Biochemist: The target is a polymerase nucleotidyl transferase domain-containing protein, possibly just one domain of it, and the binder is an antibody Fv.

Target sequence: MITQKQINEVVEVIVSKFKPEKIILFGSYASGTPTEESDLDLLVIKDSDVPSRLQNREVRKVTSGLKIPIDVIVKTKNDFEKYKDIVGTIIYPANKFGRVVYESR

Starting antibody: VH: QVQLVQSGAEVKKPGASVKVSCKASGYPFIDSVMHWVRQAPGQGLEWMGRIIIYKDKTKYAPRLQDRVTMTRDTSTSTVYMELSSLRSEDTAVYYCARFSFNPDEDYWGQGTTVTVSS VL: DVVMTQSPLSLPVTLGQPASISCKSSQSLEDDIWGNMLHWFQQRPGQSPRRLIYKVSERDSGVPDRFSGSGSGTDFTLKISRVEAEDVGVYYCMQLKHSPTTFGQGTRLEIK

A model of the two together, with the target as the first chain:
Amino acid sequence: MITQKQINEVVEVIVSKFKPEKIILFGSYASGTPTEESDLDLLVIKDSDVPSRLQNREVRKVTSGLKIPIDVIVKTKNDFEKYKDIVGTIIYPANKFGRVVYESR
Amino acid sequence: QVQLVQSGAEVKKPGASVKVSCKASGYPFIDSVMHWVRQAPGQGLEWMGRIIIYKDKTKYAPRLQDRVTMTRDTSTSTVYMELSSLRSEDTAVYYCARFSFNPDEDYWGQGTTVTVSS
Amino acid sequence: DVVMTQSPLSLPVTLGQPASISCKSSQSLEDDIWGNMLHWFQQRPGQSPRRLIYKVSERDSGVPDRFSGSGSGTDFTLKISRVEAEDVGVYYCMQLKHSPTTFGQGTRLEIK
Repeated sequence: MITQKQINEVVEVIVSKFKPEKIILFGSYASGTPTEESDLDLLVIKDSDVPSRLQNREVRKVTSGLKIPIDVIVKTKNDFEKYKDIVGTIIYPANKFGRVVYESR
Repeated sequence: QVQLVQSGAEVKKPGASVKVSCKASGYPFIDSVMHWVRQAPGQGLEWMGRIIIYKDKTKYAPRLQDRVTMTRDTSTSTVYMELSSLRSEDTAVYYCARFSFNPDEDYWGQGTTVTVSS
Repeated sequence: DVVMTQSPLSLPVTLGQPASISCKSSQSLEDDIWGNMLHWFQQRPGQSPRRLIYKVSERDSGVPDRFSGSGSGTDFTLKISRVEAEDVGVYYCMQLKHSPTTFGQGTRLEIK
């Protein structure tokens, strides 16, 4: 099982190295359905002109040393606002059932 | 109204496969985990595995891992459990279930009786 | 696998009297975030299982307050303060801390 200390470590590393606008915890750890095998599911919202594929790669590099089973996906603020109420992407469950664990000023 | 409705009873020969369906309604299916639990006649409950719906990610009980497959169809809100290479000891009632660490999140299908006889 | 050991396995009780069911796990069920990851289920004759208690001691809505749960770590107890005819059935503890998820053997409650 992933601990609260581990969740805090992941969030701190992403915030310090990547400087996102928001991080949303979703999936099993947010919905109260964790199992021993569950990944920590994080949606990272970063306002940037950089393509999401490159941002996803960078966040995976930043978190790879933590040895925590995480599933991190980066989306722009525009994509988040566009899809947050539309079923079909991971943005929808993250917005509806997720928990904000970091938000910038 | 939350409901889990399973497919009907099955009679199978040893060595065959069975695929049981579980249709969910009345709750956010995609943000859920579905468990499968079976009960042989006169016996206790046995956890078979679970599927994380939004990830399509499964975990199976080690005793069954080489014979069980769980899948889902988000367009119909349906989960499937397939058990292959059936043996007489696989005769049981098979339940789909949704339970969590939240209050009132406990829903079970009506059960599907699978009988394996030669 | 984590072994969940229930006692007694057969529990004959006089109507209106208390009943107590023990559940012991072979490993600690304590979790940093979720507390002790143990639920209690009831299965009445001919029915699907139903959760009574989640996270050791929390009753779901519609579960009578004569049912209570307690314990931590490896030792857990379900109590019924006054047994009623509708309480006949089999009671299971279940742990979700360790993979695979495992149930106790069940305790059959019967009216004497």

Where is the site?

Structural biologist: It spans the target's N-terminus, the stretch from Phe26 to Asp41, Asp71, and a helical patch from Ile90 to Phe97. All structures and binding changes here are computational predictions, not observations. Numbering is sequential along each chain rather than by an antibody scheme.

Biochemist: Each round is compared with the parent sequence, the best design so far. Do heavy-chain p.Pro28Ser and p.Arg50Glu with light-chain p.Asp32Phe improve recognition of the target?

Structural biologist: No, predicted recognition worsens. In the parent sequence, Pro28 rests on target Phe97, Arg50 bonds with target Thr35 and Glu37, and Asp32 engages target Thr3 and Gln4. The variant has no reliable pose. Glutamate might repel target Glu37, but no edit is isolated.

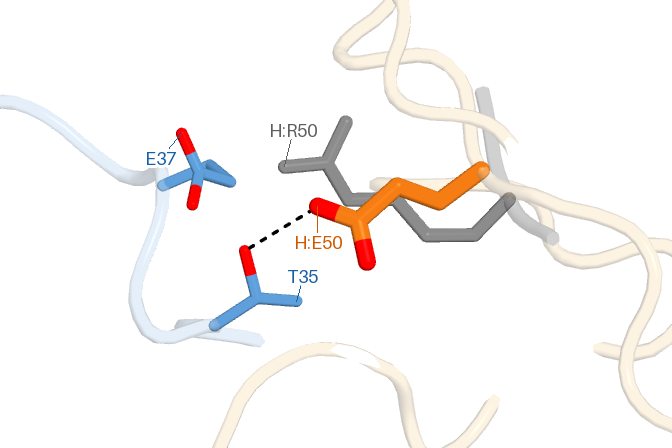
Heavy-chain p.Arg50Glu near target Thr35 and Glu37, with the old side chain gray, the new one orange and target residues blue. Throughout, dashed lines are the polar contacts of just the one model drawn; the text follows the consensus of the predictions, so the two can differ.

Biochemist: For binding, is heavy-chain p.Lys55Val an upgrade or a downgrade?

Structural biologist: A predicted downgrade. This CDR-H2 lysine forms salt bridges with target Asp39, Asp41 and Asp71. Valine's placement is uncertain, but a short, uncharged side chain presumably leaves that acidic cluster without its partner.

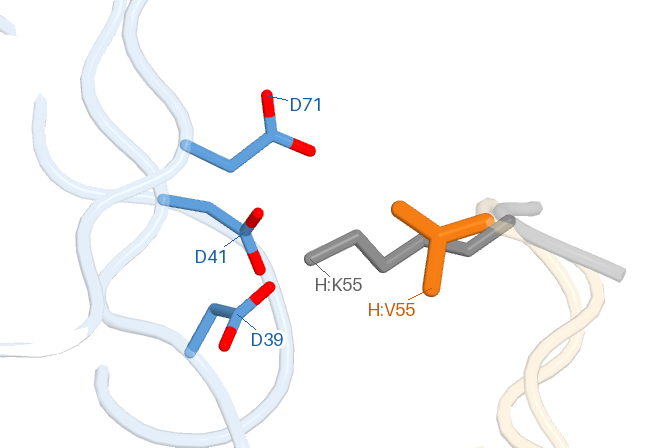
Heavy-chain p.Lys55Val with target Asp39, Asp41 and Asp71.

Biochemist: Tell me whether heavy-chain p.Phe101Gln leaves binding better or worse.

Structural biologist: Worse, by prediction. Phe101 in CDR-H3 makes a backbone-to-backbone hydrogen bond with target Gly32. Glutamine could make that too, and without a dependable structure the contacts don't explain the loss.

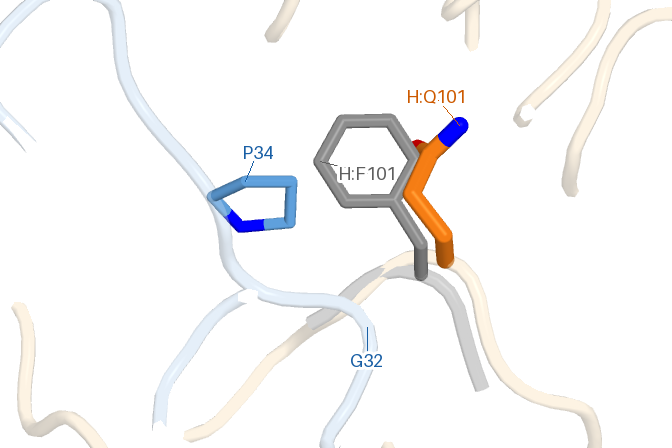
Heavy-chain p.Phe101Gln with target Gly32 and Pro34.

Biochemist: Does heavy-chain p.Arg50Thr improve recognition?

Structural biologist: No; predicted recognition is about unchanged, and the parent sequence stays. The new pose is unresolved, but threonine cannot reproduce arginine's salt bridge to target Glu37. That bridge therefore seems dispensable, though reversing the charge could still be costly.

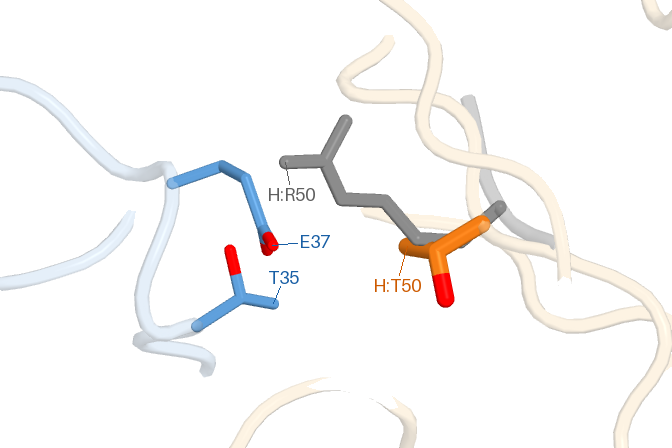
Heavy-chain p.Arg50Thr with target Thr35 and Glu37.

Biochemist: Are heavy-chain p.Pro28Ala, p.Tyr54Phe and p.Ser100Gly together an upgrade or a downgrade?

Structural biologist: A computed downgrade, with no trustworthy pose. The edits remove the proline ring against target Phe97, the tyrosine hydroxyl bonded to target Asp41, and a serine grazing target Gly32 and Thr33. Glycine may also loosen CDR-H3, but these effects can't be separated.

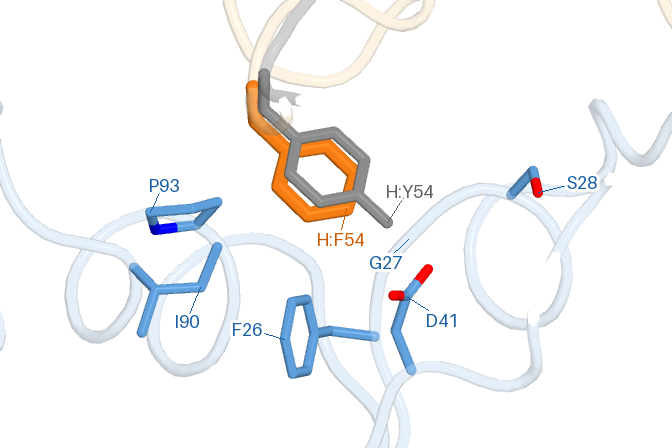
Heavy-chain p.Tyr54Phe near target Phe26, Gly27, Asp41 and Ile90.

Biochemist: Does heavy-chain p.Asp31Phe leave binding better or worse?

Structural biologist: Far better in the model, and this becomes the parent sequence. The CDR-H1 aspartate leans only on target Phe97. Phenylalanine nestles against target Phe26, Gly27, Ile90, Pro93 and Ala94, while its backbone hydrogen-bonds to target Ser31. Filling this nonpolar pocket with a ring in place of a charge probably drives the gain. Nearby, heavy-chain Val33 gains a backbone hydrogen bond to target Thr33, although heavy-chain Tyr54 loses its bond to target Asp41.

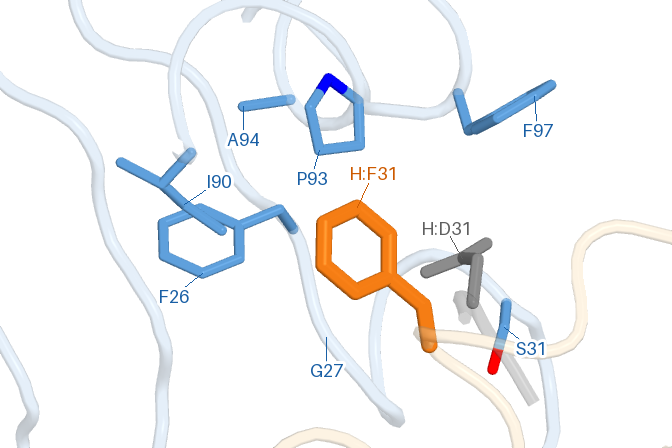
Heavy-chain p.Asp31Phe among target Phe26, Gly27, Ile90, Pro93, Ala94 and Phe97.

Biochemist: Do heavy-chain p.Phe31Ile and p.Phe101Tyr with light-chain p.Lys97Asn improve recognition?

Structural biologist: No, predicted recognition worsens sharply. In the parent sequence, Phe31 fills the pocket, Phe101 lies against target Pro34, and Lys97 touches target Met1. Branched isoleucine may fit the pocket poorly, but the new geometry is uncertain and the other edits could contribute.

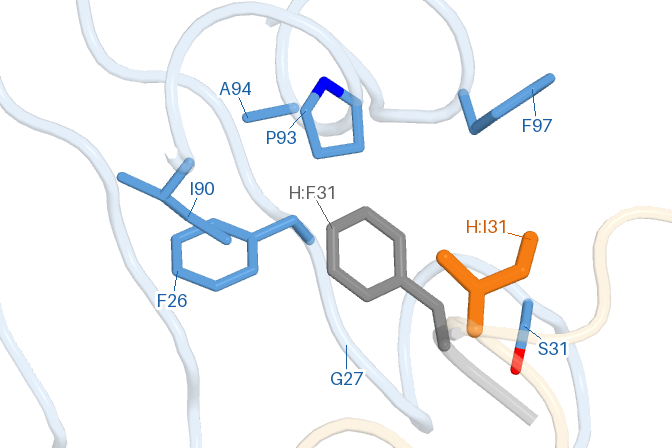
Heavy-chain p.Phe31Ile laid onto the parent sequence's pose, near target Phe26, Ile90 and Pro93.

Biochemist: Is light-chain p.Asp32Leu an upgrade or a downgrade?

Structural biologist: A large predicted downgrade. This CDR-L1 aspartate sits against target Thr3 and hydrogen-bonds to the backbone of target Gln4, where a helix begins. Exposed amides at helix starts suit a carboxylate. Leucine has no settled pose and cannot accept that bond, which likely explains the loss.

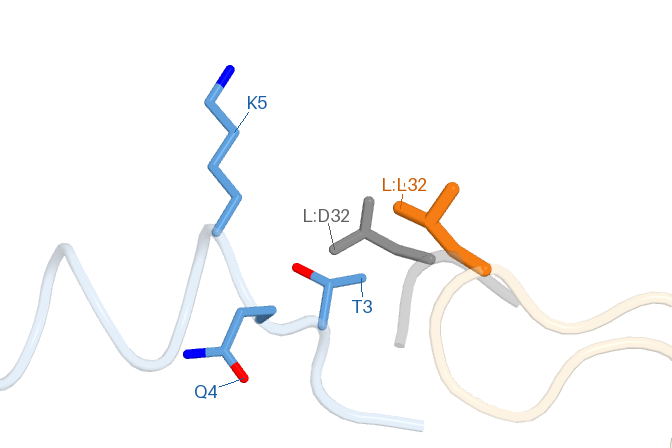
Light-chain p.Asp32Leu with target Thr3, Gln4 and Lys5.

Biochemist: Tell me whether heavy-chain p.Arg98Lys with p.Phe99Asn binds better or worse.

Structural biologist: Much worse, as computed. Arg98 bonds to the backbone of target Ser31 and touches target Thr33, while Phe99 only brushes the target. Its ring might support the shape of CDR-H3, but that is conjecture without a reliable variant structure.

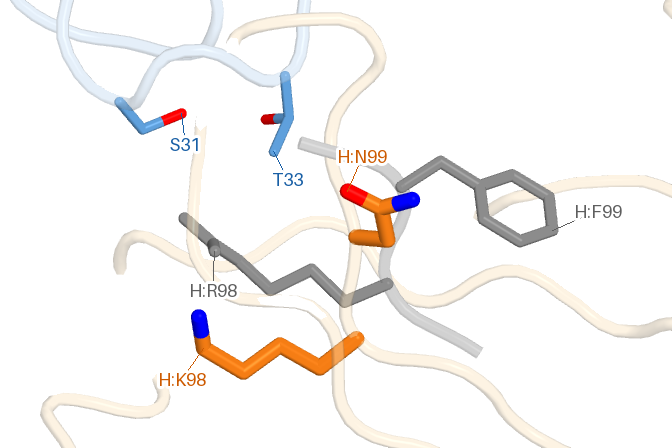
Heavy-chain p.Arg98Lys and p.Phe99Asn laid onto the parent sequence's pose, with target Ser31 and Thr33.

Biochemist: Do heavy-chain p.Phe31Met and p.Phe101Leu with light-chain p.Trp34Phe improve recognition?

Structural biologist: No, modelled recognition falls steeply. Met31 reaches target Phe26, Pro93 and Phe97 but gives up Gly27, Ser31, Ile90 and Ala94. Leu101 preserves the old contacts, and light-chain Phe34 trades target Gly32 for Met1. Poorer pocket filling is a plausible cause, though it isn't isolated.

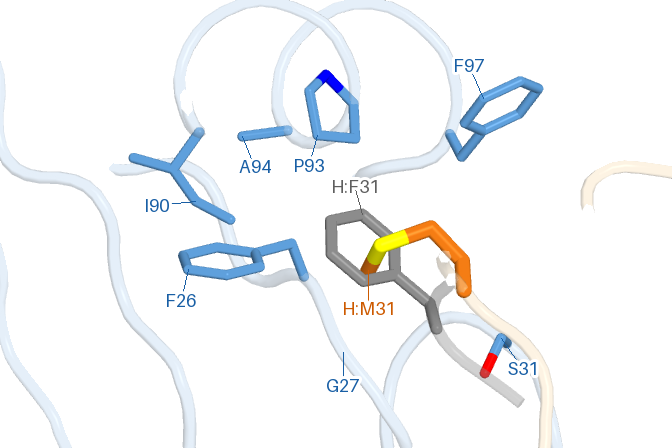
Heavy-chain p.Phe31Met near target Phe26, Ile90, Pro93 and Phe97.

Biochemist: Are heavy-chain p.Ser100Thr and p.Phe101Thr with light-chain p.Asp32Ser an upgrade or a downgrade?

Structural biologist: A major predicted downgrade, with the new contacts unclear. Ser100 hardly meets the target, but the other edits remove the ring against target Pro34 and the carboxylate at target Gln4. Both positions suffer from earlier single edits, so either could matter here.

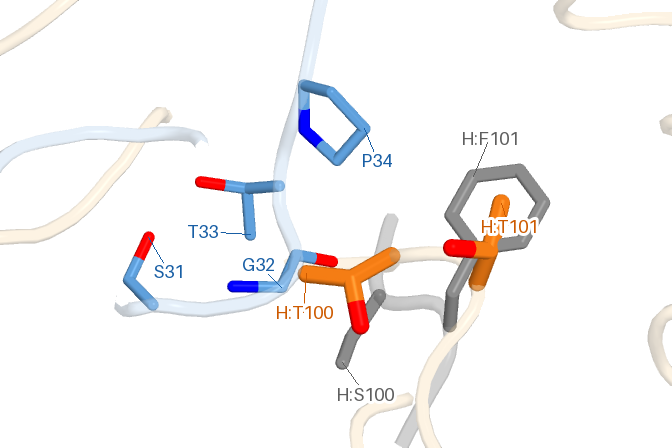
Heavy-chain p.Ser100Thr and p.Phe101Thr laid onto the parent sequence's pose, with target Ser31 through Pro34.

Biochemist: Do heavy-chain p.Tyr54Phe and p.Lys57Arg with light-chain p.Ser99Thr leave binding better or worse?

Structural biologist: Better, by prediction, and all three carry forward. Phe54 keeps tyrosine's contacts with target Phe26, Asp41 and Ile90; the hydroxyl's bond is already absent in the parent sequence, so removing it may cost little. Arg57 retains a hydrogen bond to the backbone of target Glu37 and adds a salt bridge to target Asp39. Thr99 keeps serine's bonds and adds packing against target Glu37, while heavy-chain Lys59 loses its bridge there. No single edit can take the credit.

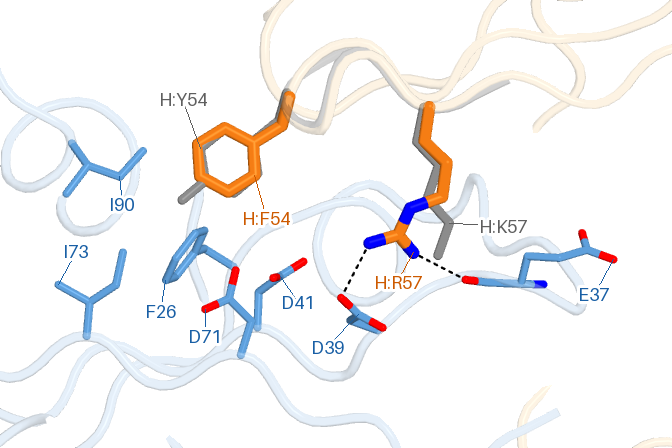
Heavy-chain p.Tyr54Phe and p.Lys57Arg near target Phe26, Glu37, Asp39, Asp41 and Ile90.

Biochemist: Do heavy-chain p.Phe31Tyr, p.Val33Gln and p.Asn102Gln improve recognition?

Structural biologist: No, expected recognition is far worse. Tyr31 holds only target Pro93 and Phe97, suggesting the pocket accommodates its hydroxyl poorly. Gln33 hydrogen-bonds to target Thr33 but loses Thr35, and Gln102 exchanges a bond to the backbone of target Ser31 for contact with Gly32. Each could contribute.

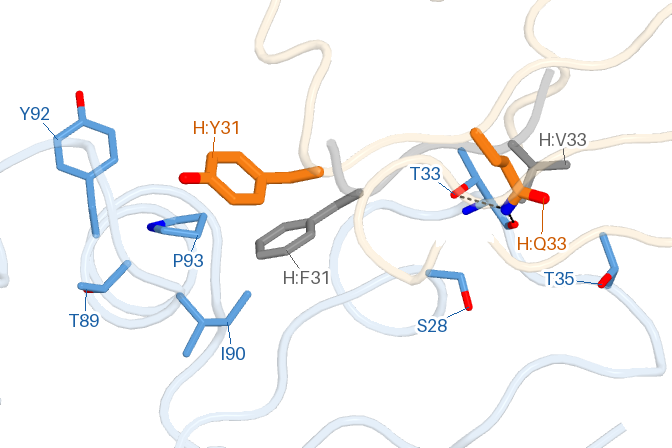
Heavy-chain p.Phe31Tyr and p.Val33Gln near target Thr33, Thr35, Ile90 and Pro93.

Biochemist: Is heavy-chain p.Ile52Asp with light-chain p.Val56Gly an upgrade or a downgrade?

Structural biologist: A predicted upgrade, and both join the parent sequence. Ile52 skims target Thr35, Glu37 and Ser38, Asp52 skims target Ser28 and Ser38, and light-chain position 56 makes no stable contact either way. Elsewhere, heavy-chain Arg50 and Arg57 gain packing and Ser100 bonds to the backbone of target Gly32, while light-chain Lys97 and Thr99 lose contacts. The benefit may be indirect; the contacts don't clearly explain it.

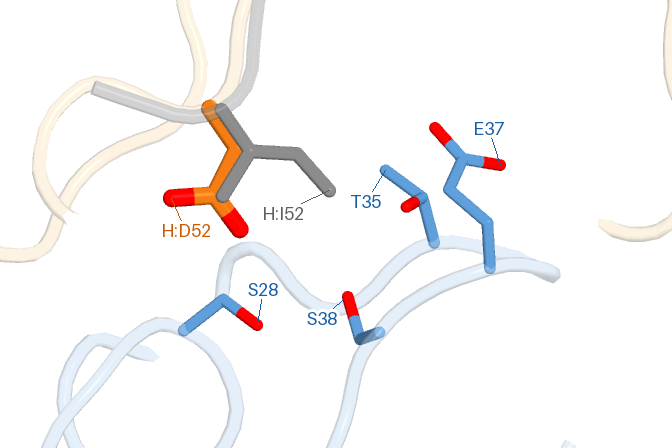
Heavy-chain p.Ile52Asp with target Ser28, Thr35, Glu37 and Ser38.

Biochemist: Tell me whether heavy-chain p.Phe31His with light-chain p.Trp34Met binds better or worse.

Structural biologist: Far worse in the model. His31 adds hydrogen bonds to the target backbone but loses target Ile90, Ala94 and Phe97. Met34 keeps target Pro34 but loses Tyr29 and Gly32. The added polar bonds apparently cannot repay the packing lost across both positions.

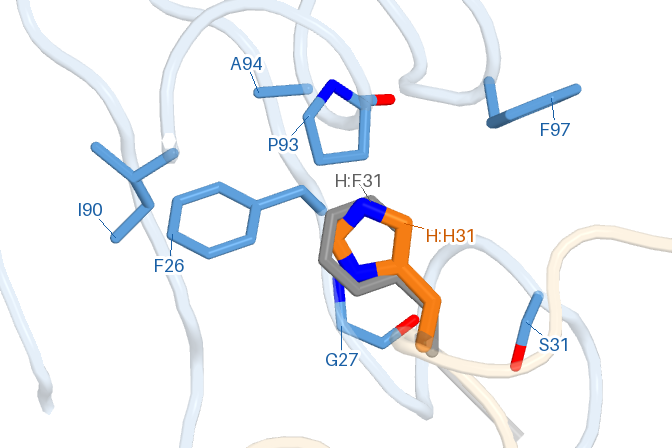
Heavy-chain p.Phe31His near target Gly27, Ile90, Pro93, Ala94 and Phe97.

Biochemist: Does light-chain p.Asp32Gln improve recognition?

Structural biologist: No, predicted recognition worsens. Glutamine keeps no steady hold on target Thr3 or Gln4, and heavy-chain Asn102 loses its bond to target Ser31. Polarity alone seems insufficient: the helix start probably favors aspartate's charge, short reach, or both.

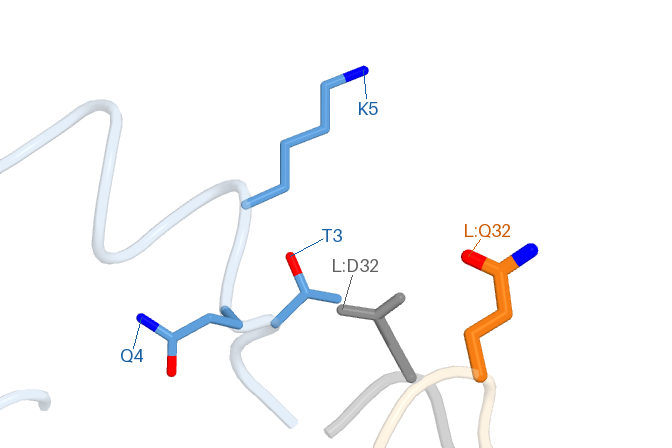
Light-chain p.Asp32Gln with target Thr3, Gln4 and Lys5.

Biochemist: Is heavy-chain p.Phe54Asn with p.Phe101Leu an upgrade or a downgrade?

Structural biologist: A computed downgrade. Phe54 presses against target Phe26 and Ile90, whereas asparagine makes only glancing contacts. Leu101 again preserves its contacts, which points toward the missing ring at 54. However, light-chain Trp34 also loses target Tyr29, and leucine can't be cleared.

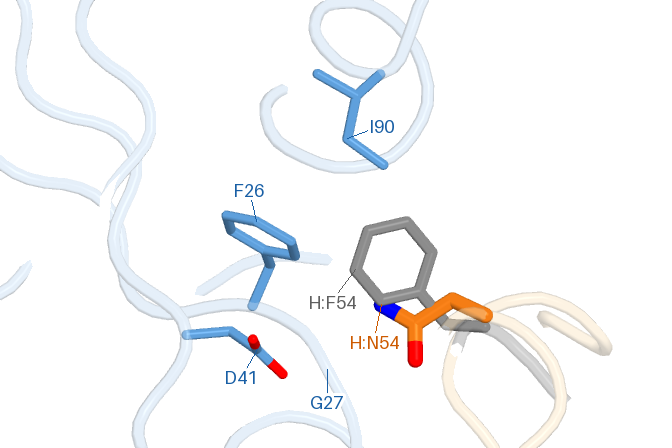
Heavy-chain p.Phe54Asn with target Phe26, Gly27, Asp41 and Ile90.

Biochemist: Does heavy-chain p.Arg98Gln leave binding better or worse?

Structural biologist: Neither; predicted binding looks about equal, so the parent sequence stays. Glutamine still touches target Thr33 but loses the bond to target Ser31, and heavy-chain Ser100 loses its bond to target Gly32. Both bonds thus seem expendable. This also casts suspicion on heavy-chain p.Phe99Asn in the earlier pair, although lysine at 98 is untested alone.

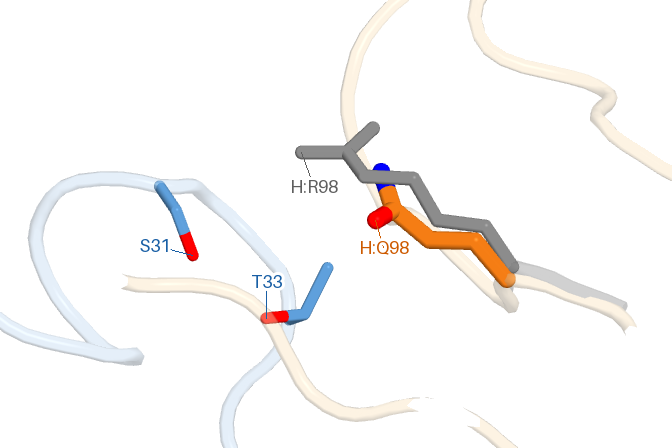
Heavy-chain p.Arg98Gln with target Ser31 and Thr33.

Biochemist: Which design ranks highest overall?

Structural biologist: The one carrying heavy-chain p.Asp31Phe, p.Ile52Asp, p.Tyr54Phe and p.Lys57Arg with light-chain p.Val56Gly and p.Ser99Thr. It is predicted to bind far better than the start, with a confidently modelled interface.

Its sequence: VH: QVQLVQSGAEVKKPGASVKVSCKASGYPFIFSVMHWVRQAPGQGLEWMGRIDIFKDRTKYAPRLQDRVTMTRDTSTSTVYMELSSLRSEDTAVYYCARFSFNPDEDYWGQGTTVTVSS VL: DVVMTQSPLSLPVTLGQPASISCKSSQSLEDDIWGNMLHWFQQRPGQSPRRLIYKGSERDSGVPDRFSGSGSGTDFTLKISRVEAEDVGVYYCMQLKHTPTTFGQGTRLEIK

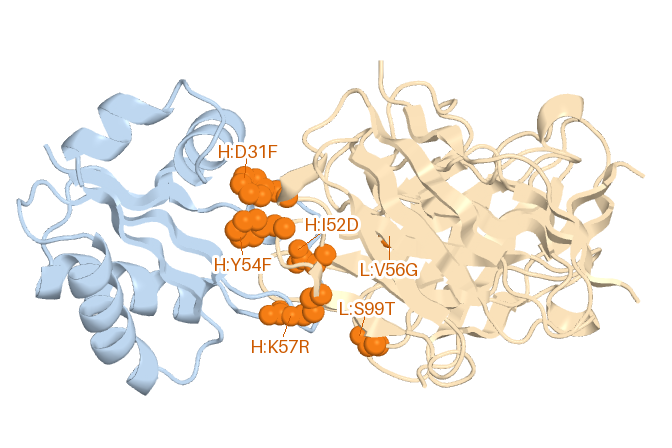
The whole complex, with the target pale blue, the binder pale orange and side chains that differ from the start as orange spheres.

Biochemist: What does this target want from a binder?

Structural biologist: The predictions chiefly favor phenylalanine at heavy-chain 31, in the pocket around target Phe26, Ile90 and Pro93. Variants carrying isoleucine, methionine, tyrosine or histidine there all fare far worse, though always alongside other edits. Single edits support heavy-chain Lys55 at the target's aspartate cluster, light-chain Asp32 at its helix start, and phenylalanine over glutamine at heavy-chain 101.

Combined edits more tentatively favor aromatic rings at heavy-chain 54 and 99, tryptophan at light-chain 34, and arginine at heavy-chain 57. Heavy-chain 50 tolerates threonine and 98 tolerates glutamine, so not every salt bridge or hydrogen bond needs preserving. The predictions argue against putting polar groups in the nonpolar pocket, removing the positive charge at the aspartate cluster, or replacing the carboxylate beside target Gln4.